# Mutating a minibinder against Salmonella fumarase D

The target is fumarase D from Salmonella.

Target sequence: MINKKKVGTKVAYGLLAIQELCQCQSLTEKAFVLEVALHGISEALAGGVGFEETEQLLTNVQRHLKNNRAQIENAVIEMMKPAQSRH

Starting binder sequence: DENDFDGDDDGFTFRDFLKIWILSSKLEEKIKKEVEKAKGDREKEKKVLEKIIAALEKLIEKADPDDEVKRVALKVALRFAKRLYKQKFA

Predicted starting complex, target first:
Amino acid sequence: MINKKKVGTKVAYGLLAIQELCQCQSLTEKAFVLEVALHGISEALAGGVGFEETEQLLTNVQRHLKNNRAQIENAVIEMMKPAQSRH
Amino acid sequence: DENDFDGDDDGFTFRDFLKIWILSSKLEEKIKKEVEKAKGDREKEKKVLEKIIAALEKLIEKADPDDEVKRVALKVALRFAKRLYKQKFA
């Protein structure tokens, strides 16, 4: 049985690693890499486990975004504020 | 909905990834801007990047070990700075 908590962490580190492998130098380039990954993952799921199940998963993702929009936007605002780091 | 992917409390969510992603990207932009200020003076450019790497190493050392978002974002930014250093000065 897969450990769902460890999967999420490992996937997140994997996404960071992929962006480093692509040598992304901007948020725009990082976003493009994630867009490509989204397309690839969706195609793999549709072909591998079925179109109807994949469409349902994508619908659930859309609902999750809608239900969590404020939290997601707030996280971005917090991270975009001027950093107190010592550059 | 009862079938929602509502991993709001599994200890790690893609919200943590979002925070890491935004913070590391902002740090990397700042690194590039500081290095760009020294463009045209290779010795100054090298010293600026060395200071940035040292500062990031110190920030990682001081970071709360339980603040995974900050720790990981700093480590990503450090790897970016080291990669930039190798590309320019190795």

All structures and binding outcomes here are computational predictions, and none has been measured.

Round 1. The binder mutations p.Ala38Val and p.Phe89Val are together predicted to be neutral. The positions lie in helices 2 and 4, and neither makes lasting contact with the target before or after, which probably explains the tolerance. The starting design remains the best design so far.

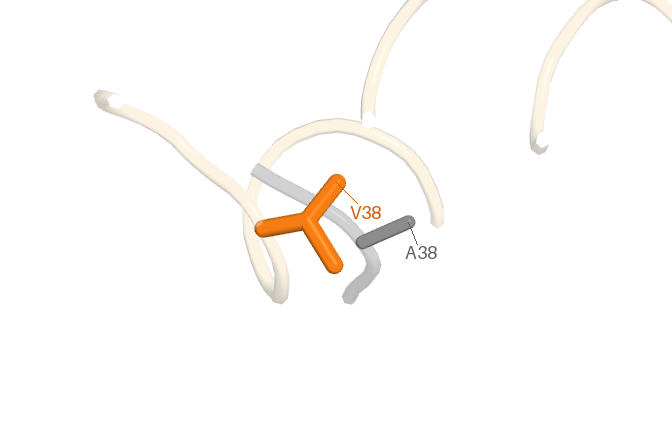
Binder mutation p.Ala38Val, with the old side chain gray and the new one orange; target residues, otherwise blue, are too distant to appear. The close-ups each come from a single predicted structure, whose polar contacts are dashed; some don't hold up in repeat predictions, and the text doesn't count them.

Round 2. With p.Lys19Ser and p.Arg83Phe, predicted binding is greatly reduced, and both are discarded. Binder Lys19, in helix 2, lies against target Ala75 and Met79, while Arg83, in helix 4, grazes target Glu20 and Cys24. The mutant cannot be placed reliably. Serine may be too short to replace lysine's hydrocarbon stem, or phenylalanine may suit the polar surroundings poorly.

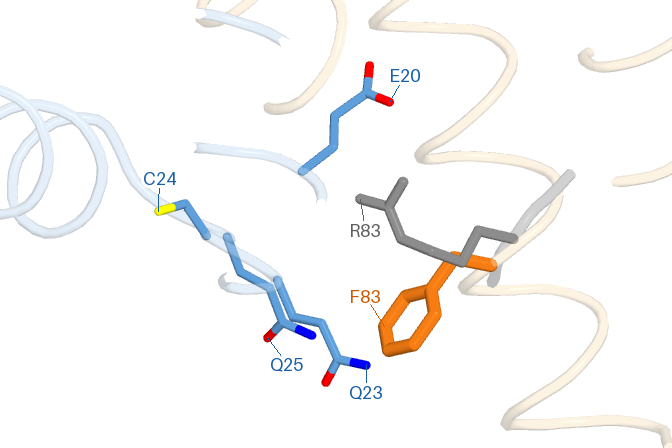
Binder mutation p.Arg83Phe with target Glu20, Gln23, Cys24 and Gln25.

Round 3. The helix 2 pair p.Leu18Val and p.Leu27Ala is computed to be strongly unfavorable and is dropped. Binder Leu18 nestles against target Ile72 and Val76, whereas binder Leu27 has no consistent target partner. No dependable complex emerges, but shortening these leucines could loosen both the interface and the binder's own fold.

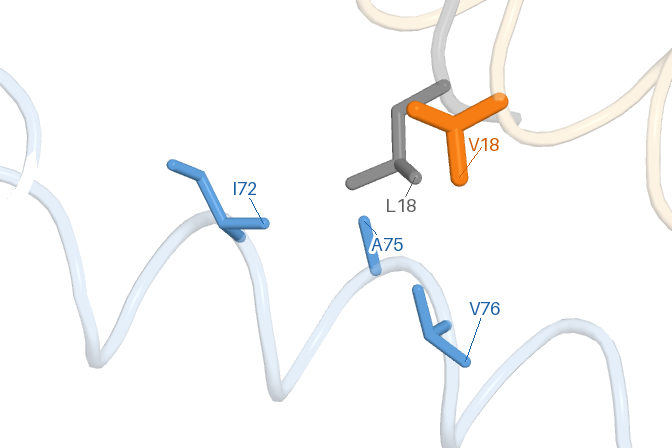
Binder mutation p.Leu18Val with target Ile72, Ala75 and Val76.

Round 4. Introducing p.Asp4Thr and p.Phe80Gln lowers predicted affinity, so neither is kept. Binder position 4, in helix 1, stays out of regular contact. In helix 4, Phe80 rests on target Gln25, but its replacement only brushes target Cys24. Losing the aromatic packing may outweigh a new hydrogen bond from binder Lys26 to the backbone of target Met79.

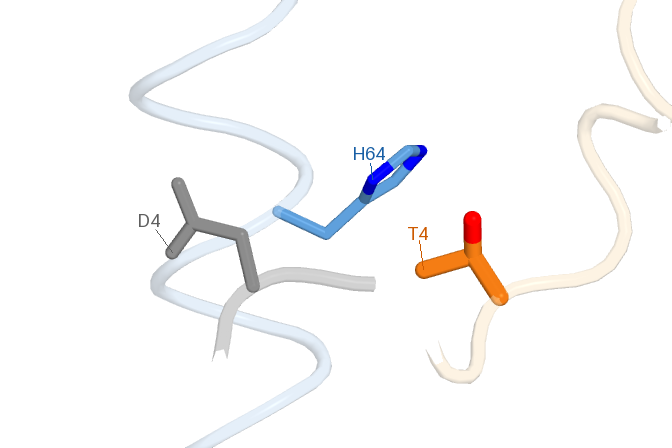
Binder mutation p.Asp4Thr with target His64, the old binder overlaid on the new pose.

Round 5. Together, p.Leu23Val and p.Arg83Lys are predicted to be highly deleterious and are rejected. Binder Leu23, in helix 2, only skims target Met79, and binder Arg83 is similarly peripheral. The mutant's placement is uncertain, and such marginal contacts do not explain so large a loss.

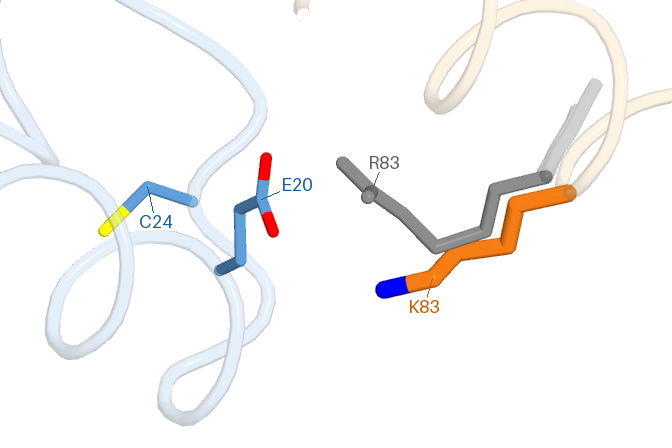
Binder mutation p.Arg83Lys with target Glu20 and Cys24.

Round 6. For p.Ser24Gln with p.Arg79His, predicted binding is reduced, and the starting design stands. Binder Ser24, in helix 2, lightly touches target Lys30, and binder Arg79, in helix 4, forms a salt bridge with target Glu20. Histidine, shorter and mostly uncharged, would probably lose that bridge, although the mutant has no reliable model and either change could be responsible.

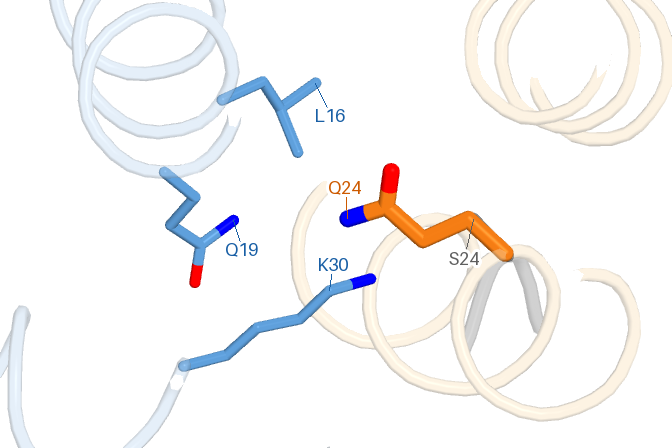
Binder mutation p.Ser24Gln with target Leu16, Gln19 and Lys30.

Round 7. Combining p.Lys19Met and p.Trp21Tyr gives much lower predicted affinity, and both are set aside. Binder Trp21, in helix 2, hydrogen-bonds to target Gln19 and fits against target Leu27, Lys30, Ala31 and Leu34. Tyrosine may fit this patch differently, while methionine removes the charge beside target Ala75 and Met79. No trustworthy structure is available to check either idea.

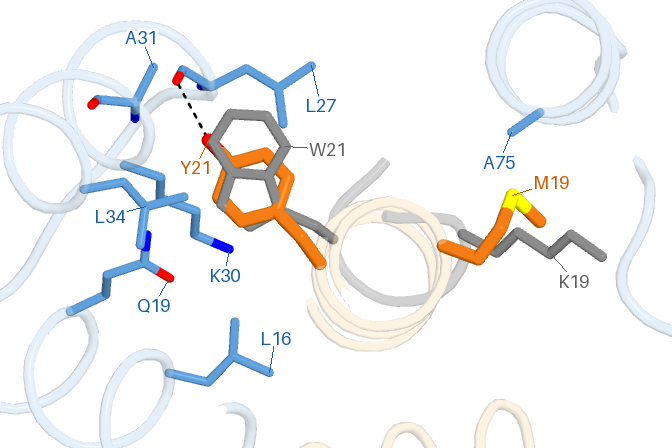
Binder mutations p.Trp21Tyr and p.Lys19Met with target residues including Gln19, Leu27, Lys30, Leu34 and Ala75.

Round 8. On its own, p.Trp21Met is computed to be strongly unfavorable and is not retained. Methionine is hydrophobic but lacks tryptophan's broad ring and its hydrogen-bond donor for target Gln19. The mutant finds no convincing binding position, suggesting that this particular design depends on what the ring supplies.

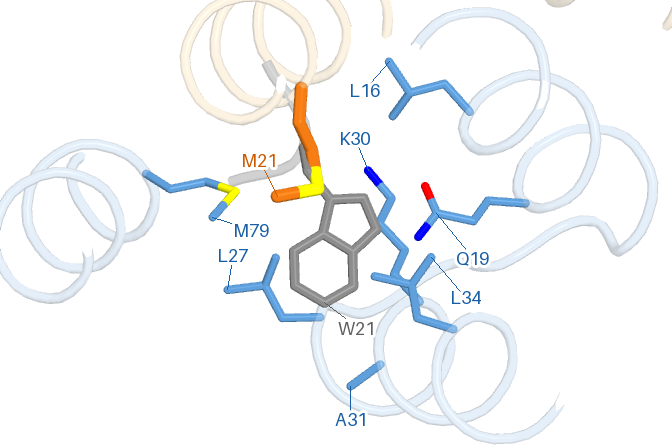
Binder mutation p.Trp21Met with target residues including Gln19, Leu27, Lys30, Ala31 and Leu34.

Round 9. With p.Phe12Tyr and p.Ser25Pro, predicted binding is sharply reduced, so the pair is dropped. Binder Phe12, in a loop, covers target Gly8, Thr9 and Ala12. Binder Ser25 touches target Leu27 and hydrogen-bonds to target Lys30. Proline would remove that hydroxyl and could kink helix 2, but the mutant's pose is uncertain and tyrosine may also contribute.

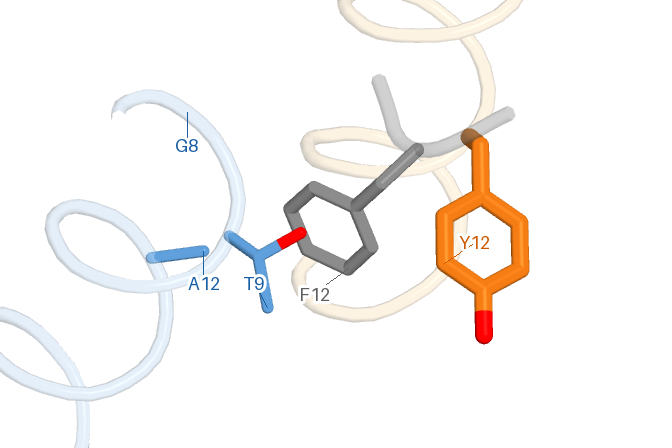
Binder mutation p.Phe12Tyr with target Gly8, Thr9 and Ala12.

Round 10. The mutations p.Phe12Leu and p.Lys32Gln leave predicted binding essentially unchanged and are not carried forward. The binder shifts, its Leu12 finds no stable contact, and its Arg15 stops packing against target Gln71. In helix 2, binder Gln32 preserves lysine's hydrogen bond to the backbone of target Gln25, so that bond apparently needs no positive charge.

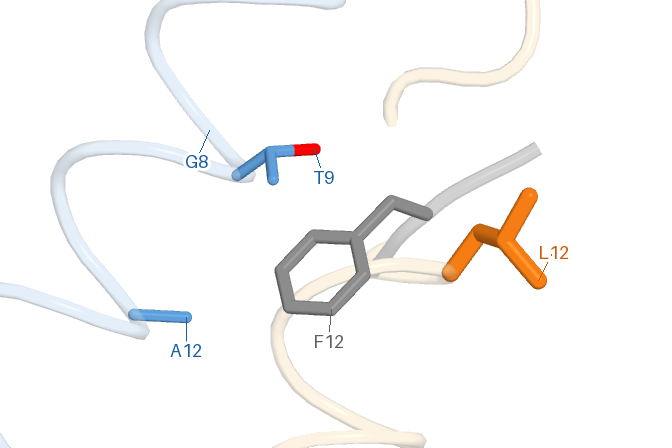
Binder mutation p.Phe12Leu with target Gly8, Thr9 and Ala12.

Round 11. Pairing p.Phe12Leu with p.Arg15Ile is predicted to be beneficial, making this the best design so far. Binder Leu12 now meets target Tyr13, and its backbone hydrogen-bonds to target Thr9. In helix 2, Ile15 gives up arginine's hydrogen bond to target Gln71 but packs against both Gln71 and Ile72. Binder Lys26 also gains a hydrogen bond to the backbone of target Met79. Added hydrophobic packing plausibly helps, though neither mutation is tested alone.

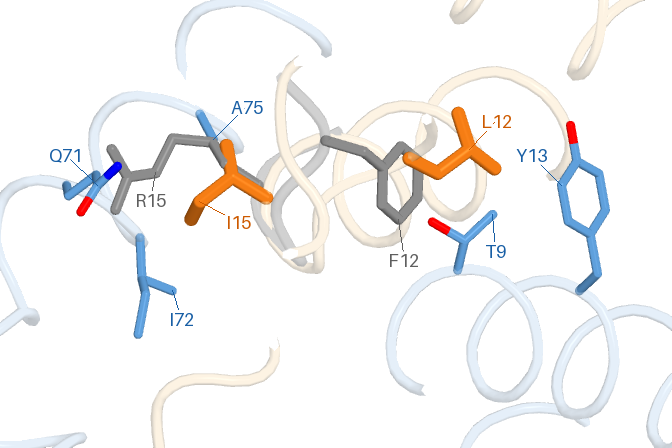
Binder mutations p.Phe12Leu and p.Arg15Ile with target Thr9, Tyr13, Gln71, Ile72 and Ala75, the old binder overlaid on the new pose.

Round 12. Adding p.Gly7Glu and p.Leu12Ile gives higher predicted affinity, and both are carried forward. Binder Glu7, in helix 1, just reaches target Lys6, where glycine had no regular contact. Binder Ile12 keeps leucine's interactions and adds packing against target Thr9 and Ala12. The gain could reflect a closer fit of isoleucine's branch, charge attraction from glutamate, or both.

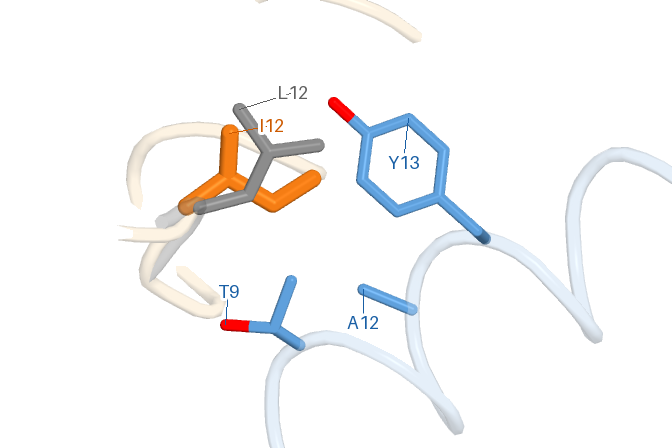
Binder mutation p.Leu12Ile with target Thr9, Ala12 and Tyr13.

Round 13. The pair p.Phe14Pro and p.Lys32Phe is predicted to be severely deleterious and is discarded. Binder Phe14, in helix 2, lies over target Gly8, Val11 and Ala12, whose modest size leaves room for a ring. Proline would cover less of this surface, and phenylalanine cannot donate lysine's side-chain hydrogen bond to target Gln25. Both explanations are tentative because the mutant cannot be positioned confidently.

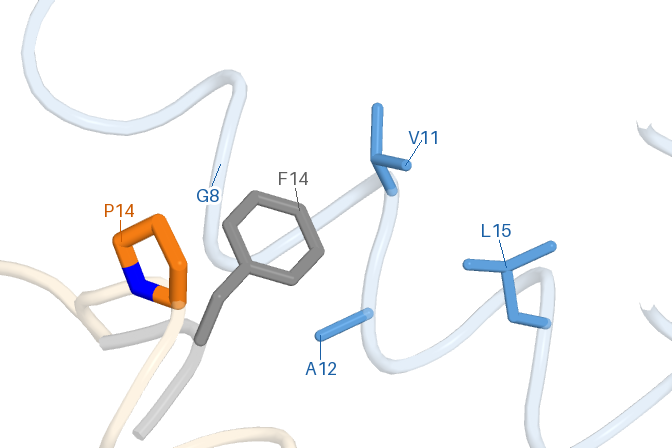
Binder mutation p.Phe14Pro with target Gly8, Val11, Ala12 and Leu15.

Round 14. After p.Leu18Phe and p.Ile20Trp, predicted affinity is far lower, leaving the round 12 design in place. In helix 2, binder Leu18 meets target Ile72 and Val76, and binder Ile20 meets target Leu16. Bulky aromatic rings may overcrowd these aliphatic contacts, though there is no reliable mutant complex to confirm it.

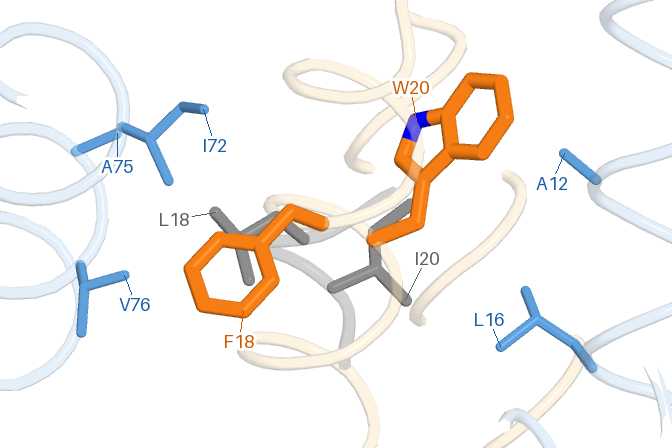
Binder mutations p.Leu18Phe and p.Ile20Trp with target Ala12, Leu16, Ile72, Ala75 and Val76.

Round 15. Applied to the best design so far, p.Trp21Met is computed to be favorable and is kept. Binder Met21 retains packing against target Leu27, Lys30 and Leu34, but loses target Ala31 and the hydrogen bond to target Gln19. Binder Phe17 gains contact with target Leu34, and binder Ile22 with target Leu27, while binder Leu18 leaves target Ile72. Flexible methionine may let its neighbors settle closer. The contrast with round 8 shows that its predicted effect depends on the changes since made at binder positions 7, 12 and 15.

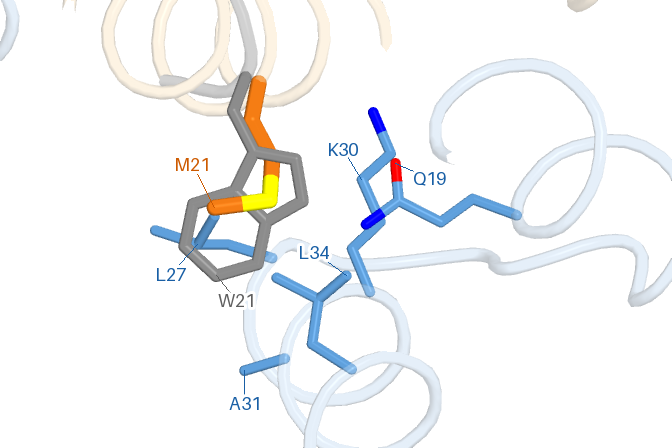
Binder mutation p.Trp21Met with target Gln19, Leu27, Lys30, Ala31 and Leu34.

Round 16. With p.Asp10Val and p.Ile20Val, predicted binding is greatly reduced, and neither is kept. Binder Val20 still reaches target Leu16, but loop position 10 loses its faint contact with target Tyr13. Binder Thr13 now meets target Gly8, while binder Ile12 loses its backbone hydrogen bond to target Thr9 and its packing against target Ala12 and Tyr13. This loop rearrangement may explain the loss, whichever mutation causes it.

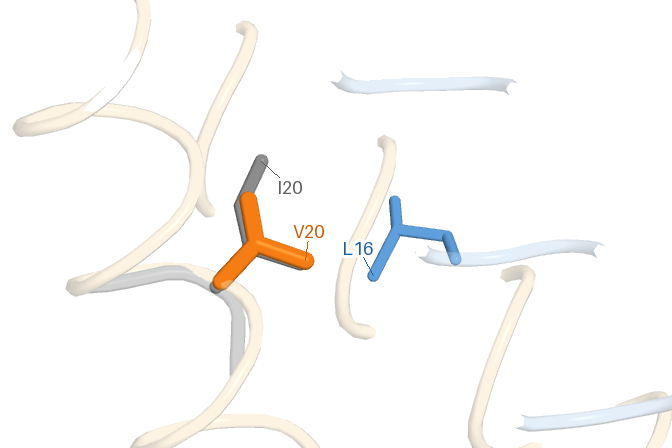
Binder mutation p.Ile20Val with target Leu16.

Round 17. The combination of p.Asn3Phe and p.Lys30Glu is predicted to be neutral and is not adopted. Binder position 3, in helix 1, has no persistent target contact with either side chain. In helix 2, binder Glu30 gains only a glancing contact with target Arg86, apparently too slight to matter.

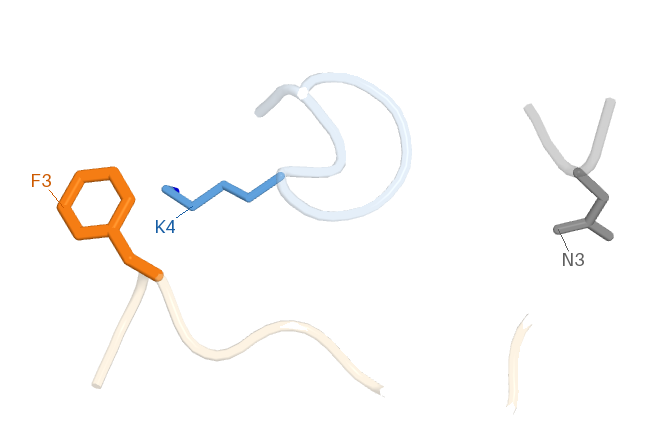
Binder mutation p.Asn3Phe with target Lys4, the old binder overlaid on the new pose.

The best design overall comes from round 15 and carries p.Gly7Glu, p.Phe12Ile, p.Arg15Ile and p.Trp21Met. Its predicted binding is greatly improved over the start, and its interface is modelled with confidence.

Final binder sequence: DENDFDEDDDGITFIDFLKIMILSSKLEEKIKKEVEKAKGDREKEKKVLEKIIAALEKLIEKADPDDEVKRVALKVALRFAKRLYKQKFA

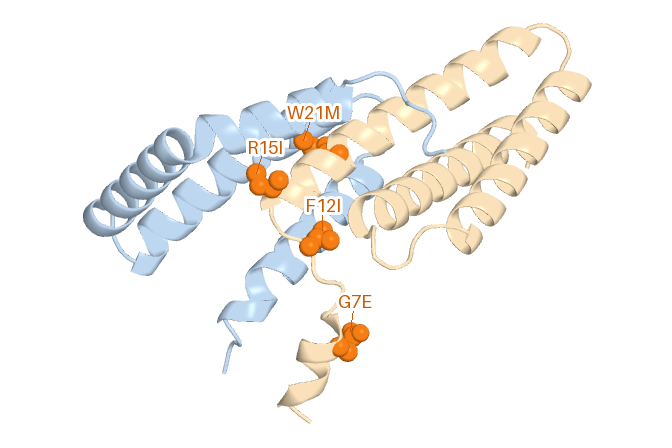
The whole final complex, with the target pale blue, the binder pale orange and side chains that differ from the start as orange spheres.

Against this target, the predictions favor a hydrophobic face on binder helix 2. Aromatic Phe14 and Phe17 cover the surface around target Ala12, and binder Ile20 meets target Leu16. The binder's aliphatic Ile15, Leu18 and Ile22 line the target helix from Gln71 to Met80. Methionine at binder position 21 suits target Leu27, Lys30 and Leu34, but is favored only with the other retained mutations present. In the preceding loop, the predictions favor isoleucine at position 12, with its backbone bonded to target Thr9.

Around this core, the favored design uses complementary charges: binder Asp9, Lys19, Glu28 and Arg79 pair with target Lys6, Glu78, Lys30 and Glu20, respectively. Binder Ser24 and Ser25 hydrogen-bond to target Lys30, binder Lys26 and Lys32 donate hydrogen bonds to the target backbone, and binder Phe80 rests on target Gln25. The predictions argue against proline in helix 2, resizing binder positions 18 and 20, disturbing the loop, or replacing binder Lys19, Arg79, Phe80 or Arg83. These cautions all come from paired mutations, so each position's share remains uncertain.